# A Nanobody at the Helix and Strand of an AsnC Family Regulator

A surface that mixes charges, hydrophobic side chains and exposed backbone poses a difficult chemical problem: a binder must cover the greasy parts without leaving the polar ones buried and unpaired. Such a site was presented by this target, an AsnC family transcriptional regulator from Rhodobacterales, or possibly one domain of it.

Target sequence: MTCVFVQVRWKPGLTYRVAEQIVLREIHSELYSTSGAFDLLMKLYIPEGADVGKYINDHLLDIPGIERTLTTPTFKAF

Starting nanobody: QVQLVETGGGLVQAGGSLRLSCAASGNIFSIVYMGWFRQAPGKQRELVAAIDRDGGLDYADSVKGRFTISRDNTKGSVYLQMNSLKPEDTAVYYCAALVEDPSGRLDAYWGRGTQVTVSS

Predicted complex (target, then binder):
């Protein structure tokens, strides 16, 4: 499993609906509300050999209310 | 930790009304989004109605104008008034709460569900 972080910005006027949809899909290991340019920080694990970009798009793209995402794959924990 | 207990389900004729109640206990002041989801046999669980910490309302299109969610902020309870019920509303209704801890971590809690059956 590969560890990936995804930051999510939701559209104005949509509150915690995006967060609840992420939780319903059970694809994350941790989910946090954040301030600044993004509203959520998601930690998840992706199958080895999977295309990270495609995996994220396939599991998140159809959630209504997402404005944008930023995906940060990881290589090594210190 | 939050515990959720649903009441108010049952059997009702089409066109009738039911009022569901969800009592929350535990860390209720950390709830940021709370409401009702439903699951009919062979279907995925879907949002029915929810209310966020700031009072924002979220309704499924299929229930707008017929269902009304309300909240008692002092008790952490939510209520769903269901009017003009249709057989298509038959499902198990689950109370759900999204909880935010001091670090910003979000977790969901679910009740056991209550059956709503609408006969034609």
């Amino acid at each position: 499993m590969t560890c990936v972080f995804v930051q999510v910005r939701w559209k104005p006027g949509l509150t915690y609906r995006v967060a609840e949809q992420i939780v319903l899909r059970e694809i994350h290991s941790e989910l946090y509300s954040t301030s600044g340019a993004f509203d959520l920080l998601m930690k998840l694990y992706i199958p080895e050999g999977a295309d990270v970009g495609k995996y994220i798009n396939d599991h998140l793209l159809d959630i209504p209310g997402i404005e944008r995402t930023l995906t940060t794959p990881t290589f090594k924990a210190f | 930790q939050v515990q959720l207990v649903e009441t108010g389900g049952g059997l009702v004729q089409a066109g009738g009304s039911l009022r569901l109640s969800c009592a929350a206990s535990g860390n209720i002041f950390s709830i940021v989004y709370m409401g009702w989801f439903r699951q009919a046999p062979g279907k995925q669980r879907e949002l029915v109605a929810a209310i966020d910490r700031d009072g924002g309302l979220d309704y499924a299109d299929s229930v707008k104008g017929r269902f009304t969610i309300s909240r008692d902020n002092t008790k952490g309870s939510v209520y769903l008034q269901m009017n003009s019920l249709k057989p298509e509303d038959t499902a198990v209704y689950y109370c759900a709460a999204l909880v935010e801890d001091p670090s910003g971590r979000l977790d969901a809690y679910w009740g056991r569900g209550t059956q709503v059956t609408v006969s034609s």

Every structure and binding outcome described here was predicted by computation, and none was measured. Residues are numbered sequentially along each chain, without an antibody numbering scheme.

A target helix displayed Y16, R17, E20, V23 and L24, and a loop led from it to a strand carrying S29, E30, L31, Y32 and S33. The nanobody met the helix with its three binding loops (CDR1 to CDR3) and its framework, and also ran CDR3 along the strand. A script made each design by editing the template, meaning the best design so far.

## The strand backbone and the charged side of the helix

When G104->D was assessed, the binder was predicted to underperform the template. G104, in CDR3, had made a backbone-to-backbone hydrogen bond with target S33. With aspartate there, the complex could not be modelled reliably. An added negative charge may have been unwelcome along a strand that already carried an acid.

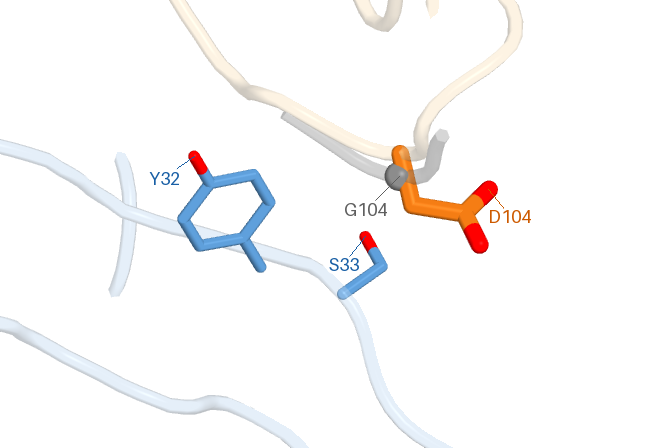
G104->D beside target Y32 and S33, with the old side chain in gray, the new one in orange and target residues in blue. Each close-up shows one of several predicted models, with close polar atoms joined by dashes; the text follows the consensus of the predictions, so the two can differ.

Predicted binding by the variant with D52->S and D58->Y trailed that of the template by a wide margin. In CDR2, D52 had only grazed target T15 and Y16, whereas D58 had lain against target R17 in a salt bridge. No dependable arrangement emerged for the variant. Tyrosine could not supply that charge pairing, although the two edits were not separable.

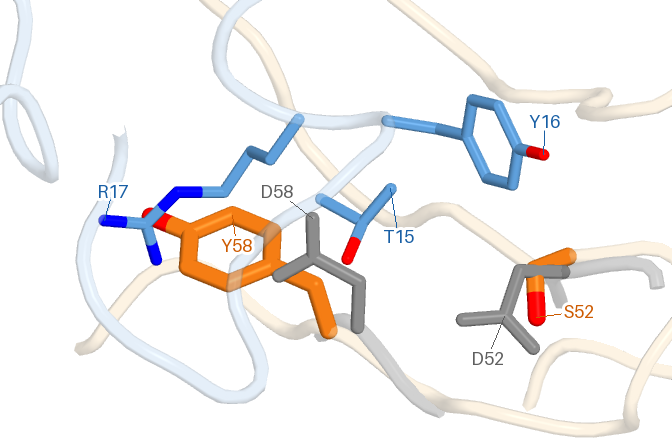
D52->S and D58->Y with target T15, Y16 and R17.

Together, E100->P and G104->A within CDR3 strongly disfavored predicted binding. Both original residues had hydrogen-bonded to target S33, and the edited binder found no convincing placement. Proline lacks glutamate's carboxylate, and both edits restrict backbone angles, so either could have disturbed the loop's approach to the strand.

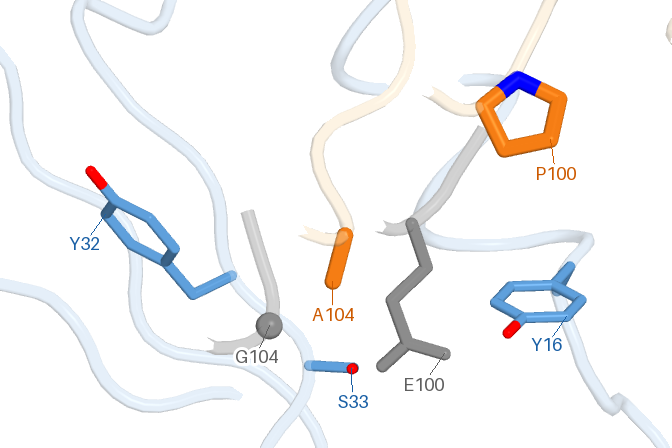
E100->P and G104->A with target Y16, Y32 and S33.

Put simply, D58->T was expected to make the binder stick less tightly. A neutral threonine could not keep the salt bridge to target R17, and the binder's position became uncertain. This single edit suggested that the charge pair helped the starting nanobody, which remained the template.

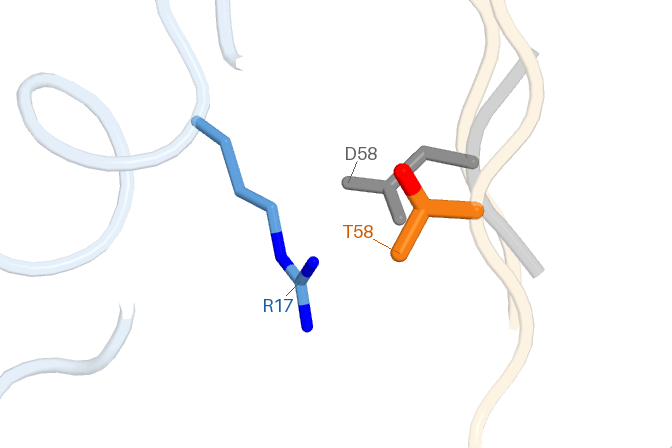
D58->T beside target R17.

With V32->F and G104->H, predicted affinity improved over the template, and both edits were carried forward. In CDR1, F32 rested against target Y16 as valine had, now ring against ring. H104 kept the backbone bond to target S33 and added packing against that residue, so glycine was not required there. Elsewhere, binder L98 moved from target Y16 to E20, and binder Y33 and D58 stopped packing against target R17. Either larger side chain might have improved the fit, and neither could be credited alone.

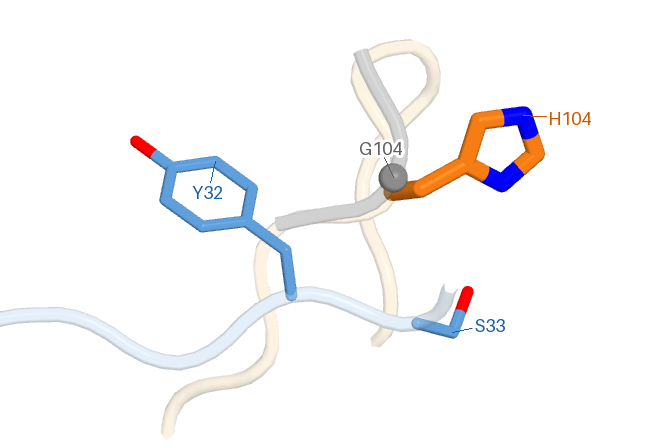
G104->H beside target Y32 and S33.

## Around the helix glutamate

In the presence of Y33->A, computed binding appeared greatly diminished. In the template, this CDR1 tyrosine had both leaned on target E20 and hydrogen-bonded to it. Alanine offered neither ring nor hydroxyl, a likely reason why no trustworthy complex was obtained.

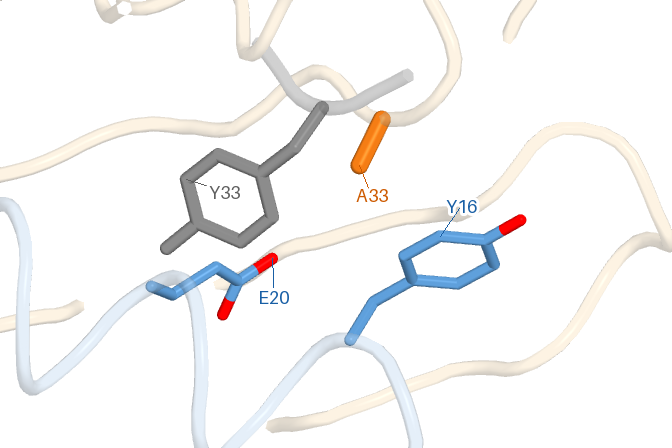
Y33->A with target Y16 and E20.

Assessed with Y33->F and L106->G, the binder was predicted to fall far below the template. L106, in CDR3, had contacted target L31 and Y32 while bonding to the L31 backbone. The design removed that leucine side chain along with the tyrosine hydroxyl available to target E20, and its binding geometry was unresolved. Whether phenylalanine alone would have served remained open.

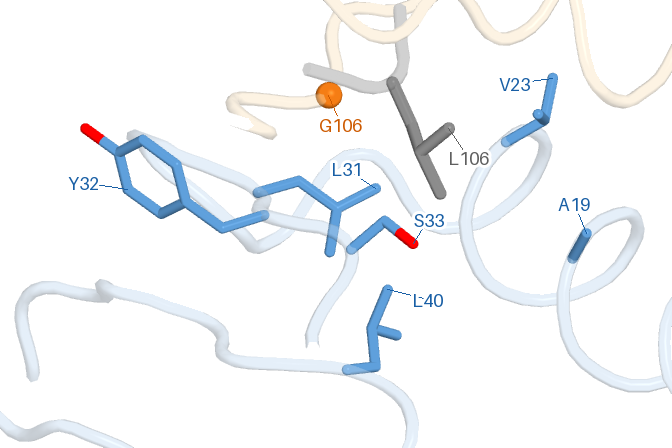
L106->G among target residues including V23, L31, Y32 and L40.

Modelled binding by the D52->E variant surpassed that of the template, and the edit was kept. D52 had held no lasting contact. The longer glutamate came close to target E20, a meeting of like charges that would ordinarily be unfavorable, while binder L106 gained contact with target V23. That hydrophobic gain may have helped, but the contacts at the edited position did not explain the result.

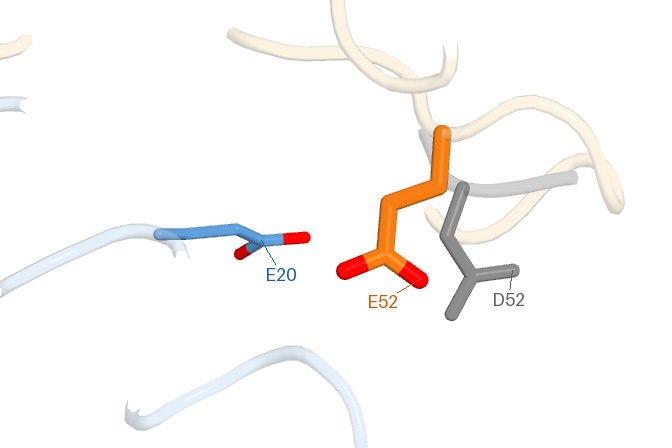
D52->E beside target E20.

F32->V and E100->S within the binding loops weighed heavily against predicted binding. The restored valine still met target Y16, and S100 brushed target S33, where E100 had lightly touched both. Binder L98 lost its packing against target E20 and V23, while binder Y33 picked up target Y16 and R17, and binder F37 picked up target E20. The nanobody seemed to have settled less favorably on the helix, through either edit or both.

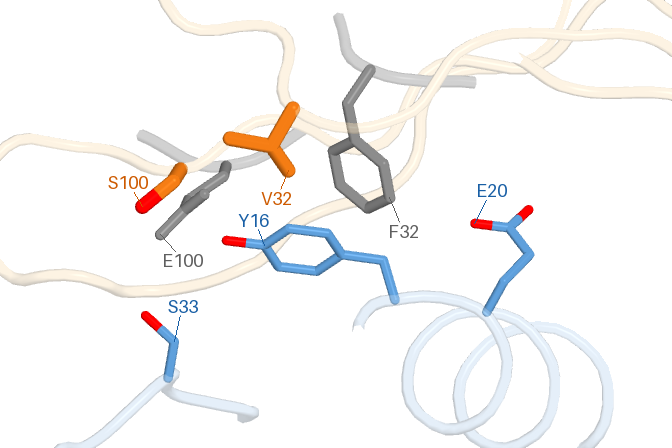
F32->V and E100->S with target Y16, E20 and S33.

In plain terms, Y33->D was predicted to make the binder stick far less tightly. The tyrosine had covered target E20 and L24 in this template, and the variant could not be placed with confidence. Aspartate probably imposed two costs, removing a broad ring and setting a negative charge near an acid and a leucine.

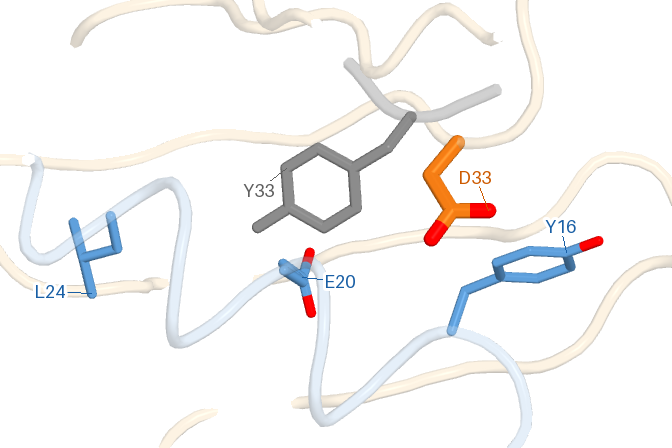
Y33->D with target Y16, E20 and L24.

## The strand's side chains and the helix leucine

For R105->H, computed affinity was diminished versus the template. The CDR3 arginine had hydrogen-bonded to the backbone of target S29, formed a salt bridge with target E30 and lain against target Y32. Histidine kept only the last of these, presumably because it is shorter and mostly uncharged. Binder L106 also lost target V23, and a new hydrogen bond from binder E100 to target Y16 did not make up the difference.

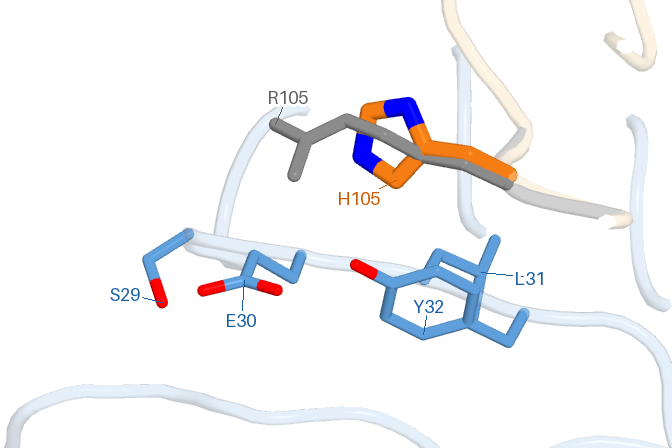
R105->H along target S29, E30, L31 and Y32.

With A96->V present, predicted binding appeared enhanced, and this design became the template. At the base of CDR3, alanine had made no persistent contact, whereas valine reached target L24. Its extra methyl groups plausibly filled space beside that hydrophobic side chain. The gain came even though binder F32 ceased to pack against target Y16, and binder H104 against target S33.

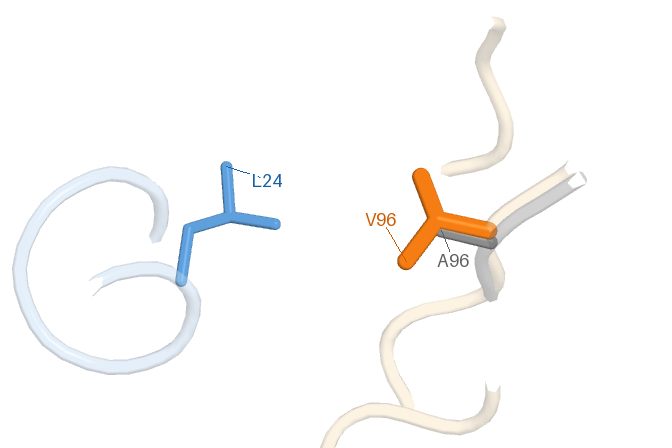
A96->V beside target L24.

## The rim of the interface

On assessment of R53->K with D58->V, the binder was predicted to perform much like the template. V58 gave up the salt bridge and packing with target R17. K53, replacing a CDR2 arginine that had no stable contact, lay against target Y16 and bonded through its backbone to target E20. The gains may have offset the loss, or the salt bridge may have mattered less in this template. Neither edit was kept.

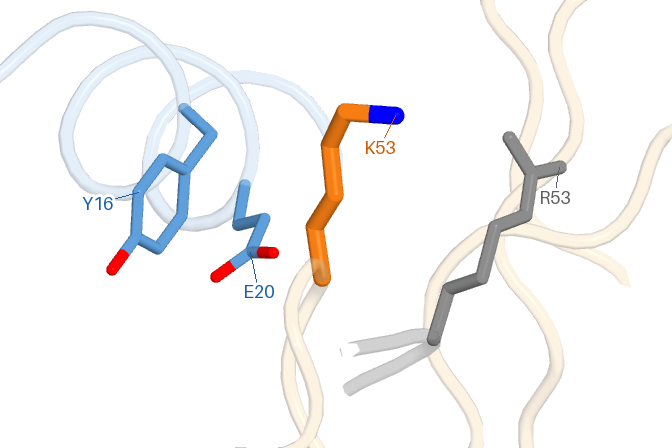
R53->K with target Y16 and E20, the old binder overlaid on the new pose.

Predicted binding by the F32->S variant fell far behind that of the template. F32 had by then only skimmed target E20, yet serine left the binder without a credible position. Direct contacts did not account for so large an effect; the ring may have supported the shape of the binding loops.

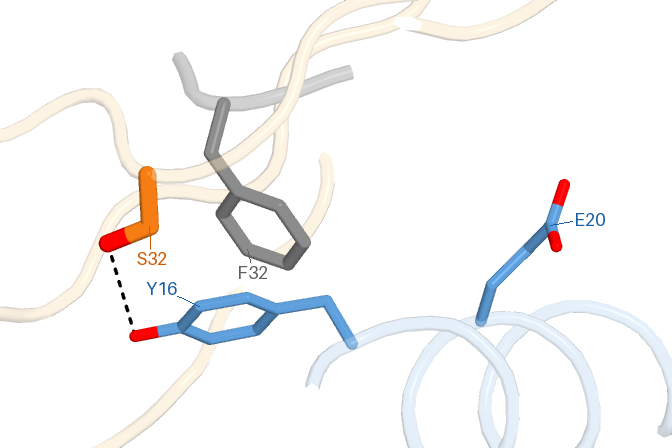
F32->S with target Y16 and E20.

M34->R within CDR1 had an essentially neutral influence on computed binding and was not adopted. Neither methionine nor arginine engaged the target consistently, which probably explained the indifference. Binder L106 gained contact with target S33, without evident benefit.

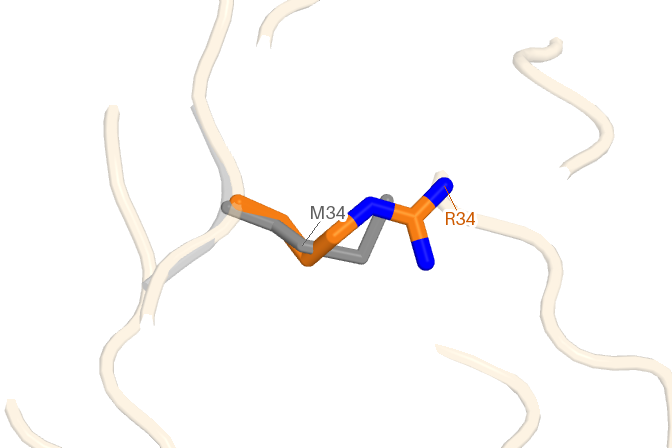
M34->R, with no target residue near enough to be drawn.

Put simply, D107->W was expected to leave the binder sticking about as before. Like the aspartate, the CDR3 tryptophan only grazed target V23, so its large hydrophobic surface apparently went unused. Neighboring binder R105 exchanged its salt bridge with target E30 for simple packing. The template stayed unchanged.

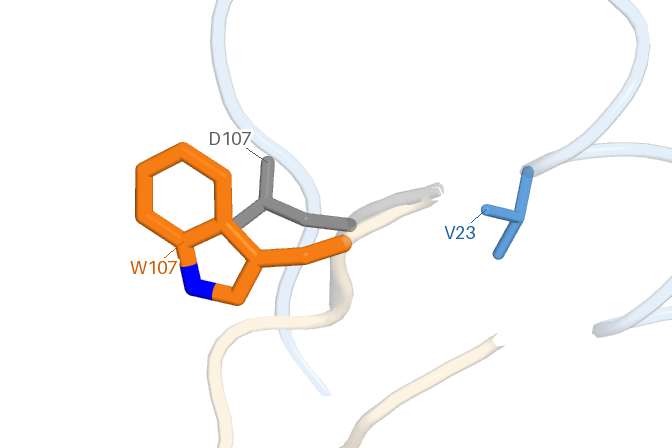
D107->W beside target V23.

## Packing along the strand and helix

With L106->A, predicted affinity dropped sharply from that of the template. Leucine had spanned target V23 on the helix and L31 on the strand. Alanine still touched V23 but lost L31, and its backbone bonded to target H28 instead. Binder H104 lost its backbone bond to target S33, and binder R105 its salt bridge to target E30 and its packing against target Y32, which H104 now contacted. The leucine side chain thus seemed to hold CDR3 in register with the strand.

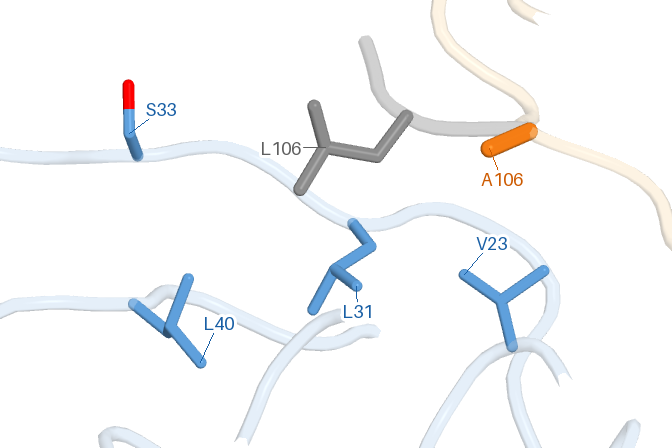
L106->A among target V23, L31, S33 and L40.

In the presence of L106->G alone, modelled binding appeared severely diminished, and no reliable complex resulted. Glycine could in principle still form the backbone bond to target L31, but had no side chain to lay against it or target V23. As with alanine, backbone pairing appeared to depend on hydrophobic anchoring.

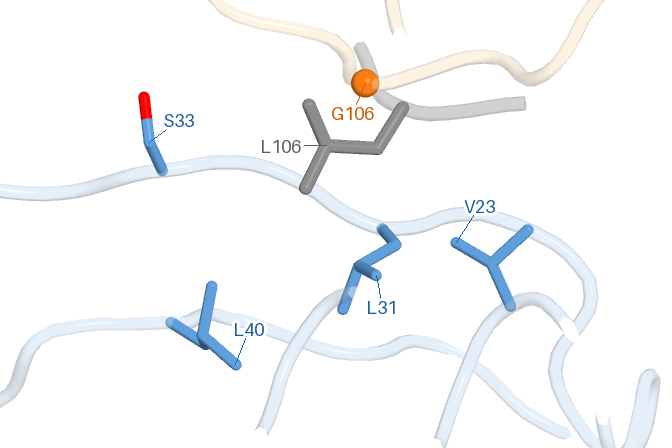
L106->G among target V23, L31, S33 and L40.

When F32->L was assessed, the binder was predicted to underperform the template greatly. Leucine packed against target Y16, where phenylalanine had merely brushed target E20, but the whole nanobody shifted. Binder Y33 left target L24 and gained a hydrogen bond to target E20, binder F37 also met E20, and binder E52 moved from E20 to target T15. Hydrophobicity alone was evidently insufficient, and the ring's size or flatness may have set how the binder sat.

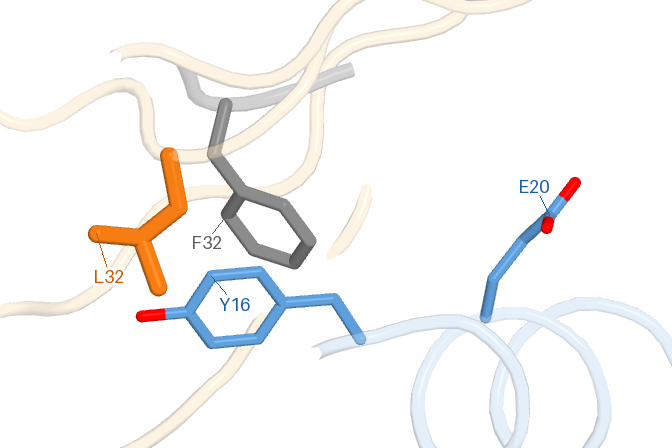
F32->L with target Y16 and E20.

## The interface as a whole

The best design carried V32->F, D52->E, A96->V and G104->H. Its predicted binding was far better than that of the starting nanobody, and its interface was modelled with moderate confidence.

Final nanobody: QVQLVETGGGLVQAGGSLRLSCAASGNIFSIFYMGWFRQAPGKQRELVAAIERDGGLDYADSVKGRFTISRDNTKGSVYLQMNSLKPEDTAVYYCVALVEDPSHRLDAYWGRGTQVTVSS

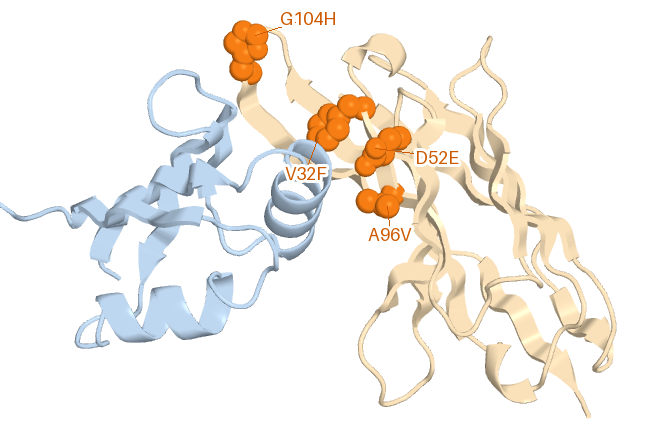
The final complex, with the target in pale blue, the binder in pale orange and side chains that differ from the start as orange spheres.

Along the target strand, the predictions favored backbone pairing from binder positions 104 and 106, secured by a leucine at 106 that spanned target V23 and L31. They preferred a long, positive arginine at 105, reaching target S29, E30 and Y32, and accommodated histidine at 104.

On the helix, they favored hydrophobic cover for target L24, supplied by binder Y33, F37, V96, L98 and W110. Phenylalanine was preferred at binder position 32 despite little direct contact, and glutamate over aspartate at 52 despite the nearby target E20. Binder D58 paired with target R17, though it could be replaced without apparent cost when R53->K accompanied the edit.

The predictions argued against shrinking binder L106, removing the rings of F32 or Y33, replacing R105 with histidine, or placing aspartate at 104. Added bulk at binder positions 34 and 107 brought no predicted benefit, whereas a small hydrophobic extension at 96, within reach of target L24, did.